# Mutating a minibinder against orotate phosphoribosyltransferase

The target was a bacterial orotate phosphoribosyltransferase, an enzyme of pyrimidine biosynthesis. The site combined a stretch of β-strands with neighbouring loops and a few helical residues.

Target sequence: MKNRLAQLLLEKSYREGDFTLSSGRKSDYYFDCKPTALSPEGSYLIGRLFLDMLAGRDVQGVGGMTLGADPLVSSVTVVSWLEKRPLPGFIVRKQSKGYGTNQFLEGLGNFRPGDKVAMLEDVVTTGGTLLKACERVRDAGLEIVAVLAVLDRQEGGRENLAQAGYELSPIFTRADLVAAKAR

The starting minibinder, 67 residues long: QDISHLSPKQQRLVRALQAAADAGDAERARRLLAANAEDDDDDEEIILQTTPRDDGGPIITIIIIPR

The two are predicted to dock like this:
């Protein structure tokens, strides 16, 4: 499964070139998970791999920040039902609908206060967006026990997340994709 | 490229990036993007691709992606 997902990511999501990313940072490649995550095989493989990475963990659901996480969360919820290990999902909004706790979360009605959740992300660069999403989730009364990503770009995100108390568990690092491309 | 779906702030940024791109000024385009780093509230992200050219300044392509 992991090797096949690497092939899909290299075909649909990974592109070498001379790029300036939205942060203003220079990069010799571009990565957009959505073409893979919204493909039938890619969505299934991502959901299976994330569910396998959560095996044996005490988690009551998964969630992430829109839009990058939306297909990831949906893939896990569907696969979790098929595998008879149901996990509800939530989505963190970019903008509040109003003031108060849980104004940033969609799907919170399927959870109880104190439920343990895993955060999902498509790509991690510095981890800033993910840290903000984590704050929203904690403010809504959930406990974050895992942080998963499809890709760690290896640009400081793991270290920044670790300083905040989160251990990043990526399916791939940039180095993993480069190694897979060379094969 | 139709940018009417972008926020007014992002539309201004894309127009400024296009002006820098038309001038072949990759460093100015990069500085514009860095100074206007994406707002968490934006639904789209804007990135640049620079392609070298044999007989002129680099080609700068503005790429707009749903976020």
């Amino acid at each position: 499964m992991k090797n096949r997902l690497a092939q899909l990511l290299l075909e649909k999501s990974y592109r070498e070139g001379d790029f300036t990313l939205s942060s203003g940072r220079k990069s010799d490649y571009y990565f957009d998970c959505k073409p893979t995550a919204l493909s039938p095989e890619g969505s299934y493989l991502i959901g299976r791999l994330f569910l396998d990475m959560l095996a044996g963990r005490d988690v009551q659901g998964v969630g992430g920040m829109t839009l990058g996480a939306d297909p990831l969360v949906s893939s896990v919820t569907v696969v979790s039902w098929l595998e008879k290990r149901p996990l509800p999902g939530f989505i963190v909004r970019k903008q509040s609908k109003g003031y108060g706790t849980n104004q940033f979360l969609e799907g919170l009605g399927n959870f109880r206060p104190g439920d343990k959740v895993a955060m999902l992300e498509d790509v991690v660069t510095t981890g800033g967006t993910l840290l903000k999403a984590c704050e929203r989730v904690r403010d809504a009364g959930l406990e974050i026990v895992a942080v998963l990503a499809v890709l760690d770009r290896q640009e400081g995100g793991r270290e920044n997340l670790a300083q905040a108390g989160y251990e990043l568990s990526p399916i791939f690092t940039r180095a993993d994709l480069v190694a897979a491309k060379a094969r | 490229q139709d940018i009417s779906h972008l926020s007014p702030k992002q539309q201004r940024l894309v127009r400024a990036l296009q002006a820098a791109a038309d001038a072949g000024d990759a460093e100015r385009a990069r500085r514009l993007l860095a100074a206007n780093a994406e707002d968490d509230d934006d639904d789209e992200e804007i990135i640049l691709q620079t392609t070298p050219r044999d007989d002129g300044g680099p080609i700068i392509t503005i790429i707009i992606i749903p976020r």

All structures and binding outcomes here were computed, not measured.

At the start, the binder's first strand paired with the target's backbone at Asp18 and Thr20, with further contacts from its second helix, second strand and loops. A script made each mutant from the best design so far, called the working design.

## E38R + L48S

The binder's loop residue Glu38 hydrogen-bonded to target Ser22, while Leu48, in its first strand, paired with and rested against target Thr20. The mutant was predicted to be a far worse binder. It had no reliable docked position, so the cause remained unclear.

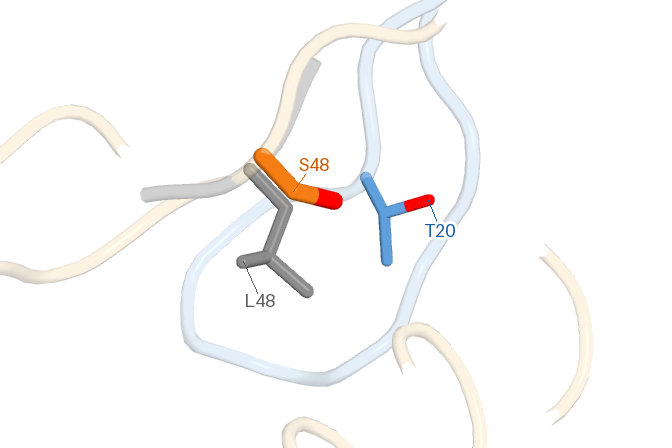
L48S beside target Thr20, with the old side chain gray, the new one orange and the target blue, as in all close-ups. Each close-up shows one of several predicted models, with close polar atoms joined by dashes; the discussion ignores those that don't recur across predictions.

## L48I

This time Leu48, opposite target Thr20, became its isomer. Carrying L48I, the binder was expected to bind like the working design, and the mutation was not kept. Isoleucine preserved the backbone bond and packing. Nearby, binder Ala37 gained contact with target Ser23 and binder Leu33 lost target Ser22, apparently an even trade.

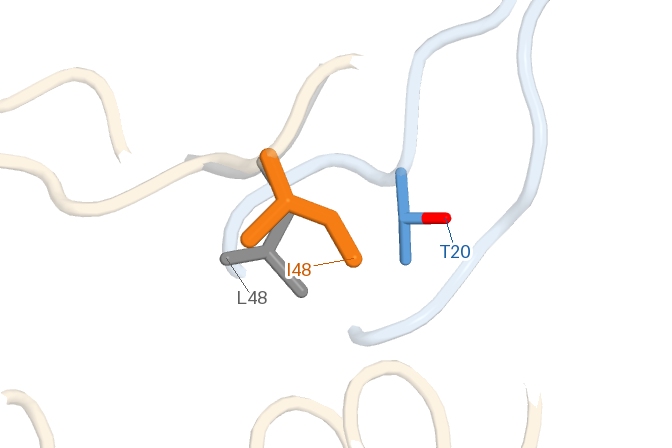
L48I beside target Thr20.

## L33H + A37Y

The binder's Leu33, in the second helix, lay against target Thr20 and Ser22, and its loop residue Ala37 grazed target Ser22 and Ser23. Predicted binding went down sharply, and no convincing complex emerged. Histidine's polarity or tyrosine's bulk may have suited this spot poorly.

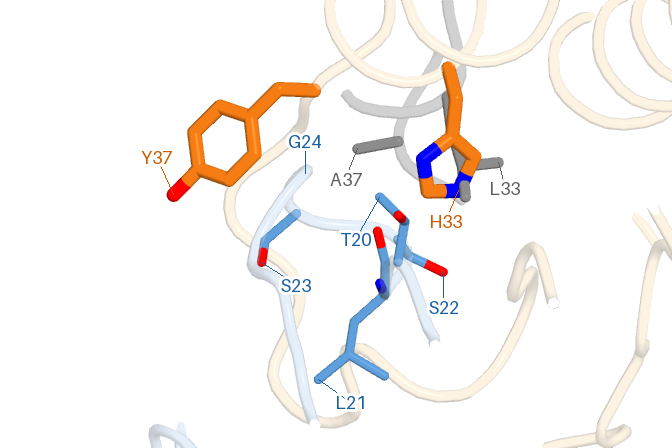
L33H + A37Y with target residues Thr20 through Gly24.

## D40E

Asp40, in a binder loop, formed a salt bridge with target Lys132. Lengthening it to glutamate seemed to leave predicted affinity intact, and the working design stayed unchanged. Glu40 hydrogen-bonded to target Thr129 instead, perhaps compensating for the lost bridge.

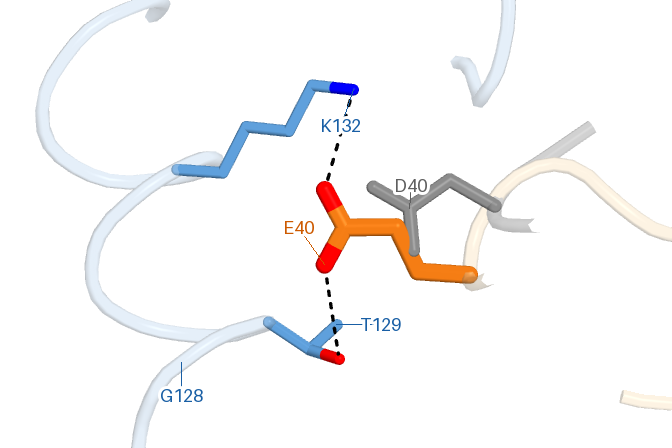
D40E with target Gly128, Thr129 and Lys132.

## L33S + D41N + I65Y

Binder Leu33 touched target Thr20 and Ser22, loop residue Asp41 brushed target Lys94 and Gln95, and second-strand Ile65 leaned on target Tyr30. For this mutant, modelled association was strongly disfavored relative to the working design. Its placement was uncertain. Serine may have been too small to replace leucine's packing, but any of the mutations could have been responsible.

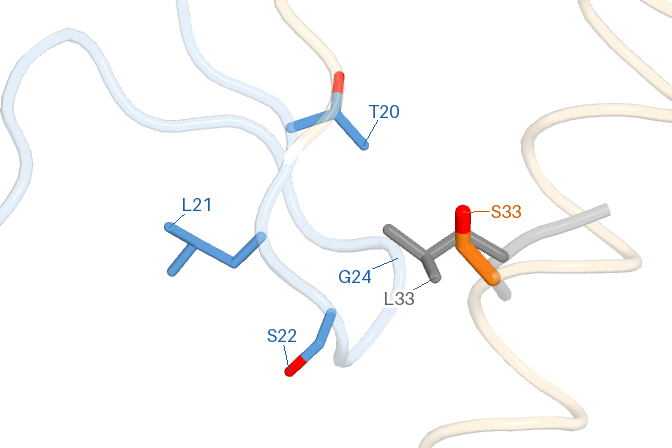
L33S with target Thr20, Leu21, Ser22 and Gly24.

## R30L + R67M

Arg30, in the binder's second helix, lay against target Thr20 and Lys26. The binder's terminal Arg67 made a backbone bond with target Leu67 and sat near the similarly charged target Lys94. The prediction was for a worse binder, with no dependable pose. If methionine eased the repulsion, that was evidently not enough to carry the pair.

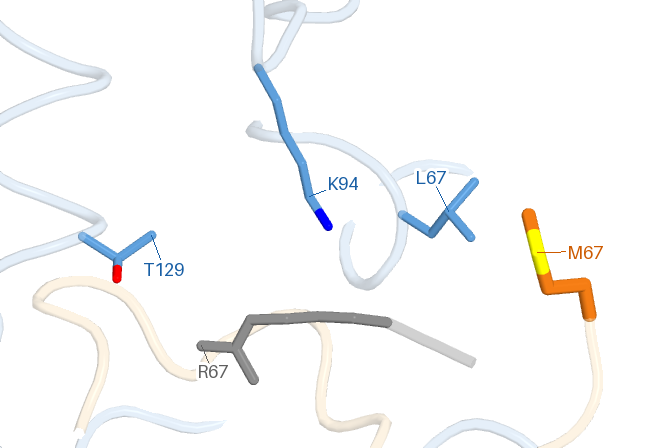
R67M laid onto the earlier design's pose, with target Leu67, Lys94 and Thr129.

## L33M

Binder Leu33, against target Thr20 and Ser22, became the more flexible methionine. With L33M, computed binding was about that of the working design, so leucine stayed. Met33 still touched target Thr20. Binder Ala37, Glu38 and Asp40 gained interactions while Arg30 and Ile47 lost some packing, shifts that may have cancelled out.

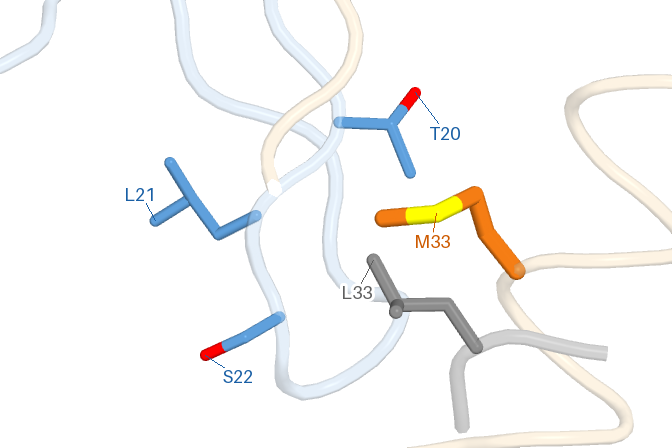
L33M with target Thr20, Leu21 and Ser22.

## I47T

Ile47, in the binder's first strand, nestled against target Leu21, Ser22 and Tyr30. With threonine there, predicted binding fell steeply, and the binder could not be placed with confidence. Threonine keeps the branched shape but is smaller and polar, so the loss suggests that this patch needed hydrophobic bulk.

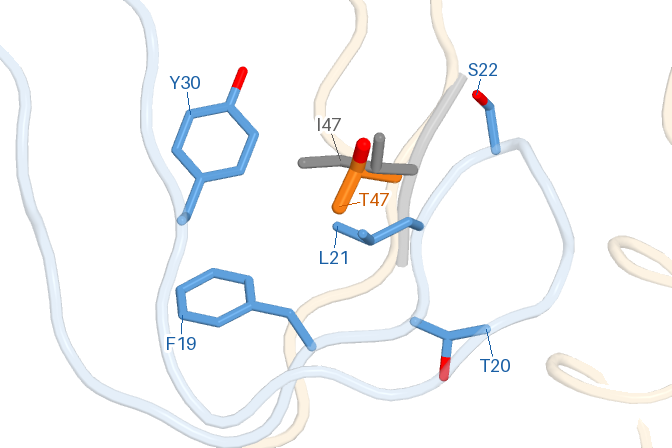
I47T with target Phe19 through Ser22 and Tyr30.

## A37S + Q49I + R67V

Binder Ala37 skimmed target Ser22 and Ser23, first-strand Gln49 rested on target Phe19, and binder Arg67 bonded to the backbone of target Leu67. Together, the mutations seemed to diminish predicted affinity greatly. There was no trustworthy structure to explain why.

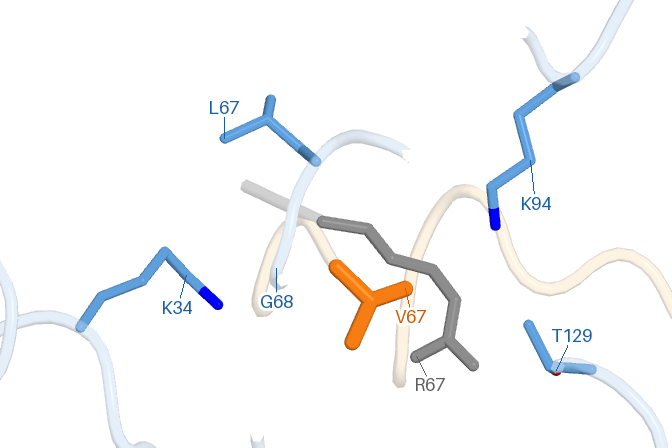
R67V with target Lys34, Leu67, Gly68, Lys94 and Thr129.

## E38Q + Q49E

This pair moved a negative charge from binder position 38, hydrogen-bonded to target Ser22, to position 49, against target Phe19. The mutant's predicted association was favored over that of the starting binder, and it became the working design.

Gln38 still touched target Ser22 but lost the hydrogen bond. Glu49 kept its packing and added a salt bridge to target Arg15. That bridge is the likeliest explanation, though neither mutation was tested alone.

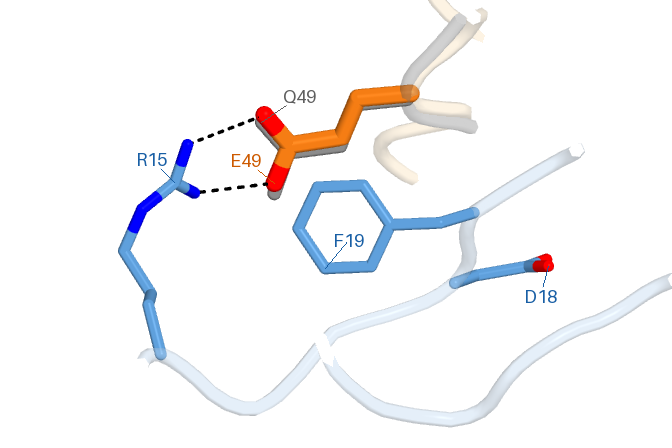
Q49E with target Arg15, Asp18 and Phe19.

## L48Y

Binder Leu48, paired with target Thr20, became a large aromatic residue. This was probably a worse binder, by the prediction, and was dropped. Tyr48 kept the old interactions and even added a hydrogen bond to the same threonine, so the contacts do not explain the decline.

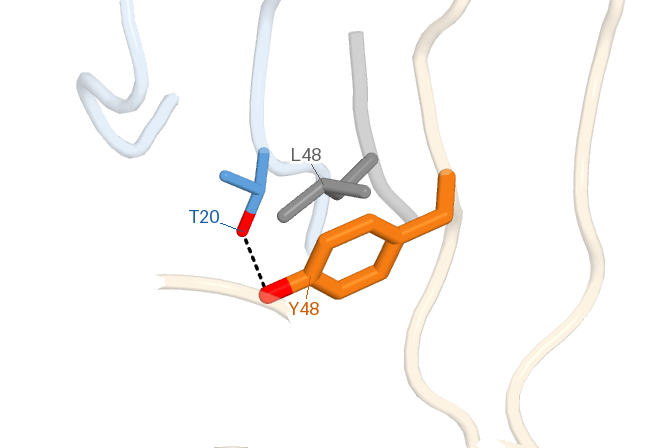
L48Y beside target Thr20.

## L48I

Isoleucine again replaced Leu48 opposite target Thr20, now in a binder with Gln38 and Glu49. Carrying L48I, the binder was predicted to bind better than the working design, and the mutation was kept.

Contacts at this position were unchanged, while binder Arg67 lost its backbone bond to target Leu67. Isoleucine's preference for β-strands may have helped, but the same swap had been neutral earlier, so any such benefit apparently depended on the surrounding sequence.

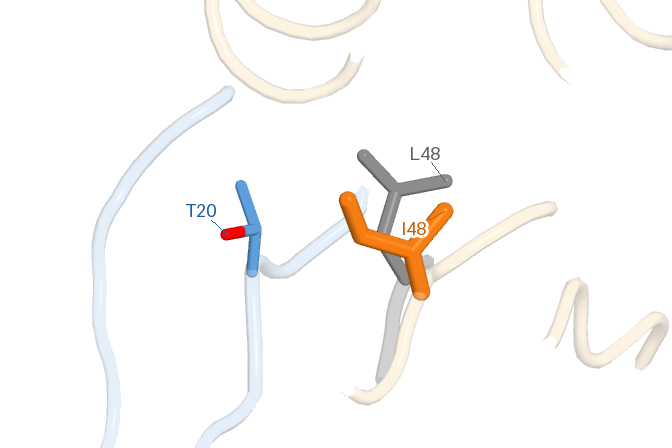
L48I next to target Thr20.

## R30L

Binder Arg30 touched target Thr20 and Lys26, bringing its positive charge close to the lysine's. With R30L alone, predicted binding dropped a long way. Leu30 retained target Thr20 but no longer reached Lys26, and binder Asp43 lost a salt bridge to target Lys94. Arginine's reach or polarity seems to have outweighed any repulsion.

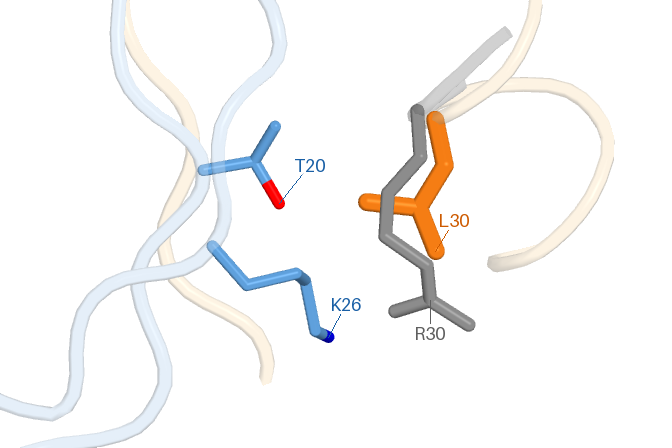
R30L with target Thr20 and Lys26.

## E49F + I65F

Binder Glu49 bridged to target Arg15 and lay on Phe19, while binder Ile65 met target Tyr30. Making both phenylalanine appeared to weaken computed affinity severely. Phe49 touched target Gly17 and Phe19, and Phe65 stayed on target Tyr30, but the salt bridge vanished and binder Ile63 left target Phe19. Aromatic packing was probably a poor substitute for the charge pair.

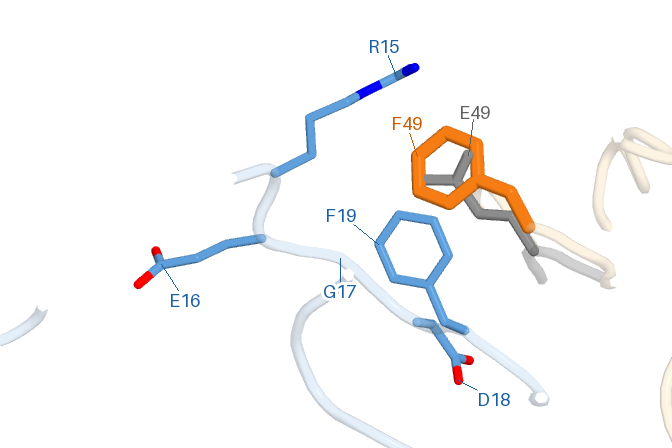
E49F with target Arg15 through Phe19.

## Q38D + E49Q + T50V

Binder Gln38 touched target Ser22, Glu49 paired with target Arg15, and first-strand Thr50 made a backbone bond with target Asp18. For this mutant, predicted association was heavily disfavored compared with the working design. Asp38 bonded to the backbone of target Ser22, and Val50 kept threonine's contacts. Gln49 still lay on target Phe19 but lacked the salt bridge, again suggesting that the charge mattered.

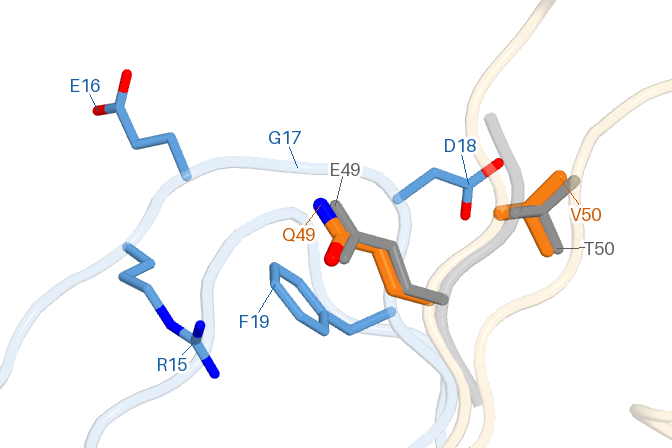
E49Q + T50V with target Arg15 through Phe19.

## T50N + I63K

Binder Thr50 paired with target Asp18, and second-strand Ile63 rested on target Phe19. The mutant came out as a worse binder in the prediction. Asn50 preserved the pairing, whereas Lys63 gave up the packing and put a positive charge near target Arg15, making it the likelier culprit.

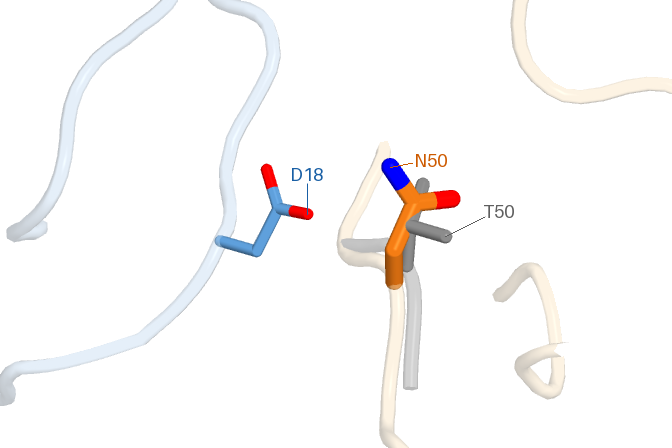
T50N beside target Asp18.

## L33M + D42E + I65R

Binder Leu33 touched target Thr20, loop residue Asp42 bonded through its backbone to target Lys94, and Ile65 leaned on target Tyr30. Carrying these mutations, the binder was expected to bind better than the working design, and it took that design's place.

Met33 stayed on target Thr20, and Glu42 only grazed target Lys94. Arg65 kept the packing on target Tyr30 while hydrogen-bonding to it and to the backbone of target Phe31. Among other shifts, binder Arg30 traded its packing for a salt bridge with target Asp18. Arg65 is a plausible contributor, since L33M had been neutral earlier, but its effect was never isolated.

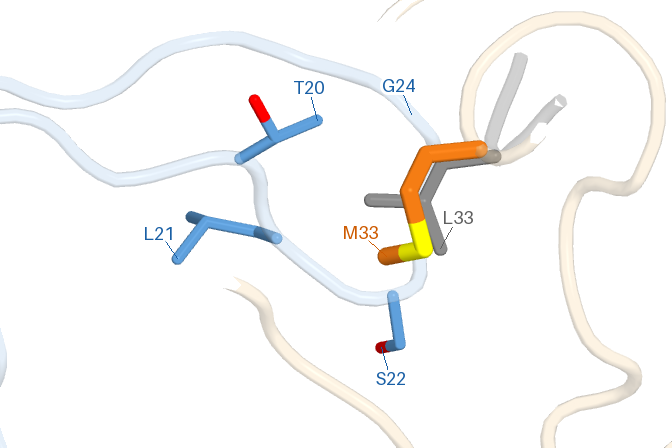
L33M with target Thr20, Leu21, Ser22 and Gly24.

## Q38H + I47T + E49L

Binder Gln38 now bonded to the backbone of target Ser22, Ile47 touched target Leu21, and Glu49 bridged to target Arg15. Predicted binding went far down, and the mutant was discarded. His38 scarcely reached target Ser22, and binder Glu45 lost its hold on that serine. Thr47 touched target Phe19, Leu21 and Tyr30, while Leu49 met target Gly17 and Phe19. The added packing apparently could not replace the lost polar bonds or isoleucine's hydrophobicity.

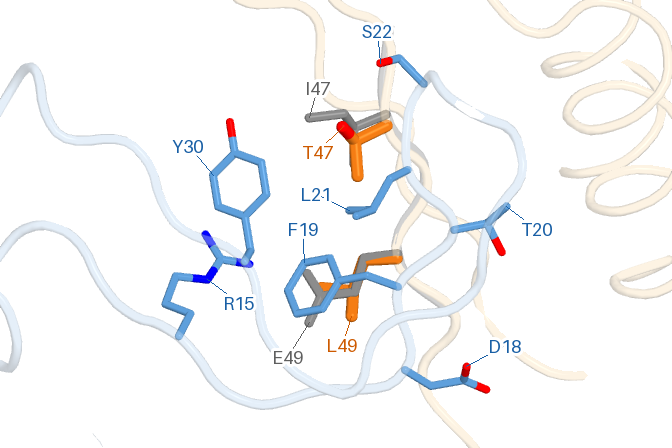
I47T + E49L with target Arg15, Asp18 through Ser22, and Tyr30.

## L33M + E38Q + D42E + L48I + Q49E + I65R

The best design overall carried these mutations. It was predicted to bind far better than the starting minibinder, with a confidently modelled interface.

Final sequence: QDISHLSPKQQRLVRALQAAADAGDAERARRLMAANAQDDDEDEEIIIETTPRDDGGPIITIIIRPR

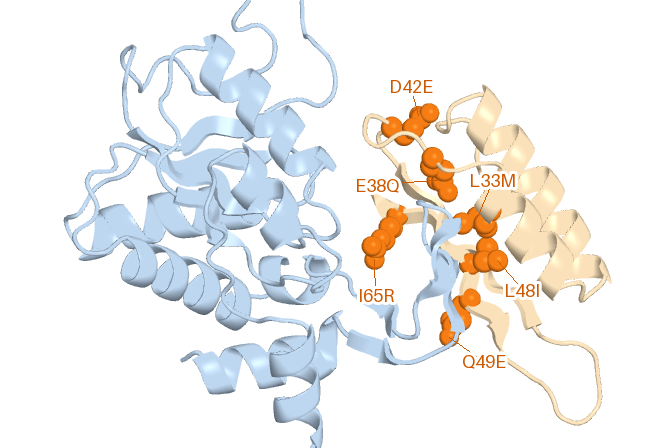
The whole final complex, with the target pale blue, the binder pale orange and the side chains that differ from the start as orange spheres.

## What this target wants from a binder

The predictions favored a binder strand paired with target Asp18 and Thr20 through positions 50 and 48. Along it, they preferred hydrophobic Ile47 against target Leu21, isoleucine or, less well, leucine at 48, and a negative charge at 49 facing target Arg15. Every mutant that removed Glu49 fared far worse, although each carried other mutations.

Around that strand, the favored binder had arginine at 30, leucine or methionine at 33, hydrophobic Ile63, and an arginine at 65 that both packed against and hydrogen-bonded to target Tyr30. Its polar Gln38 and Glu45 held target Ser22, and either acidic residue served at 40.

The predictions argued against leucine at binder position 30, threonine at 47, tyrosine at 48 and, less certainly, a positive charge near target Arg15. Added contacts alone did not guarantee better predicted binding, and a mutation that was neutral in one sequence could be worth retrying in another.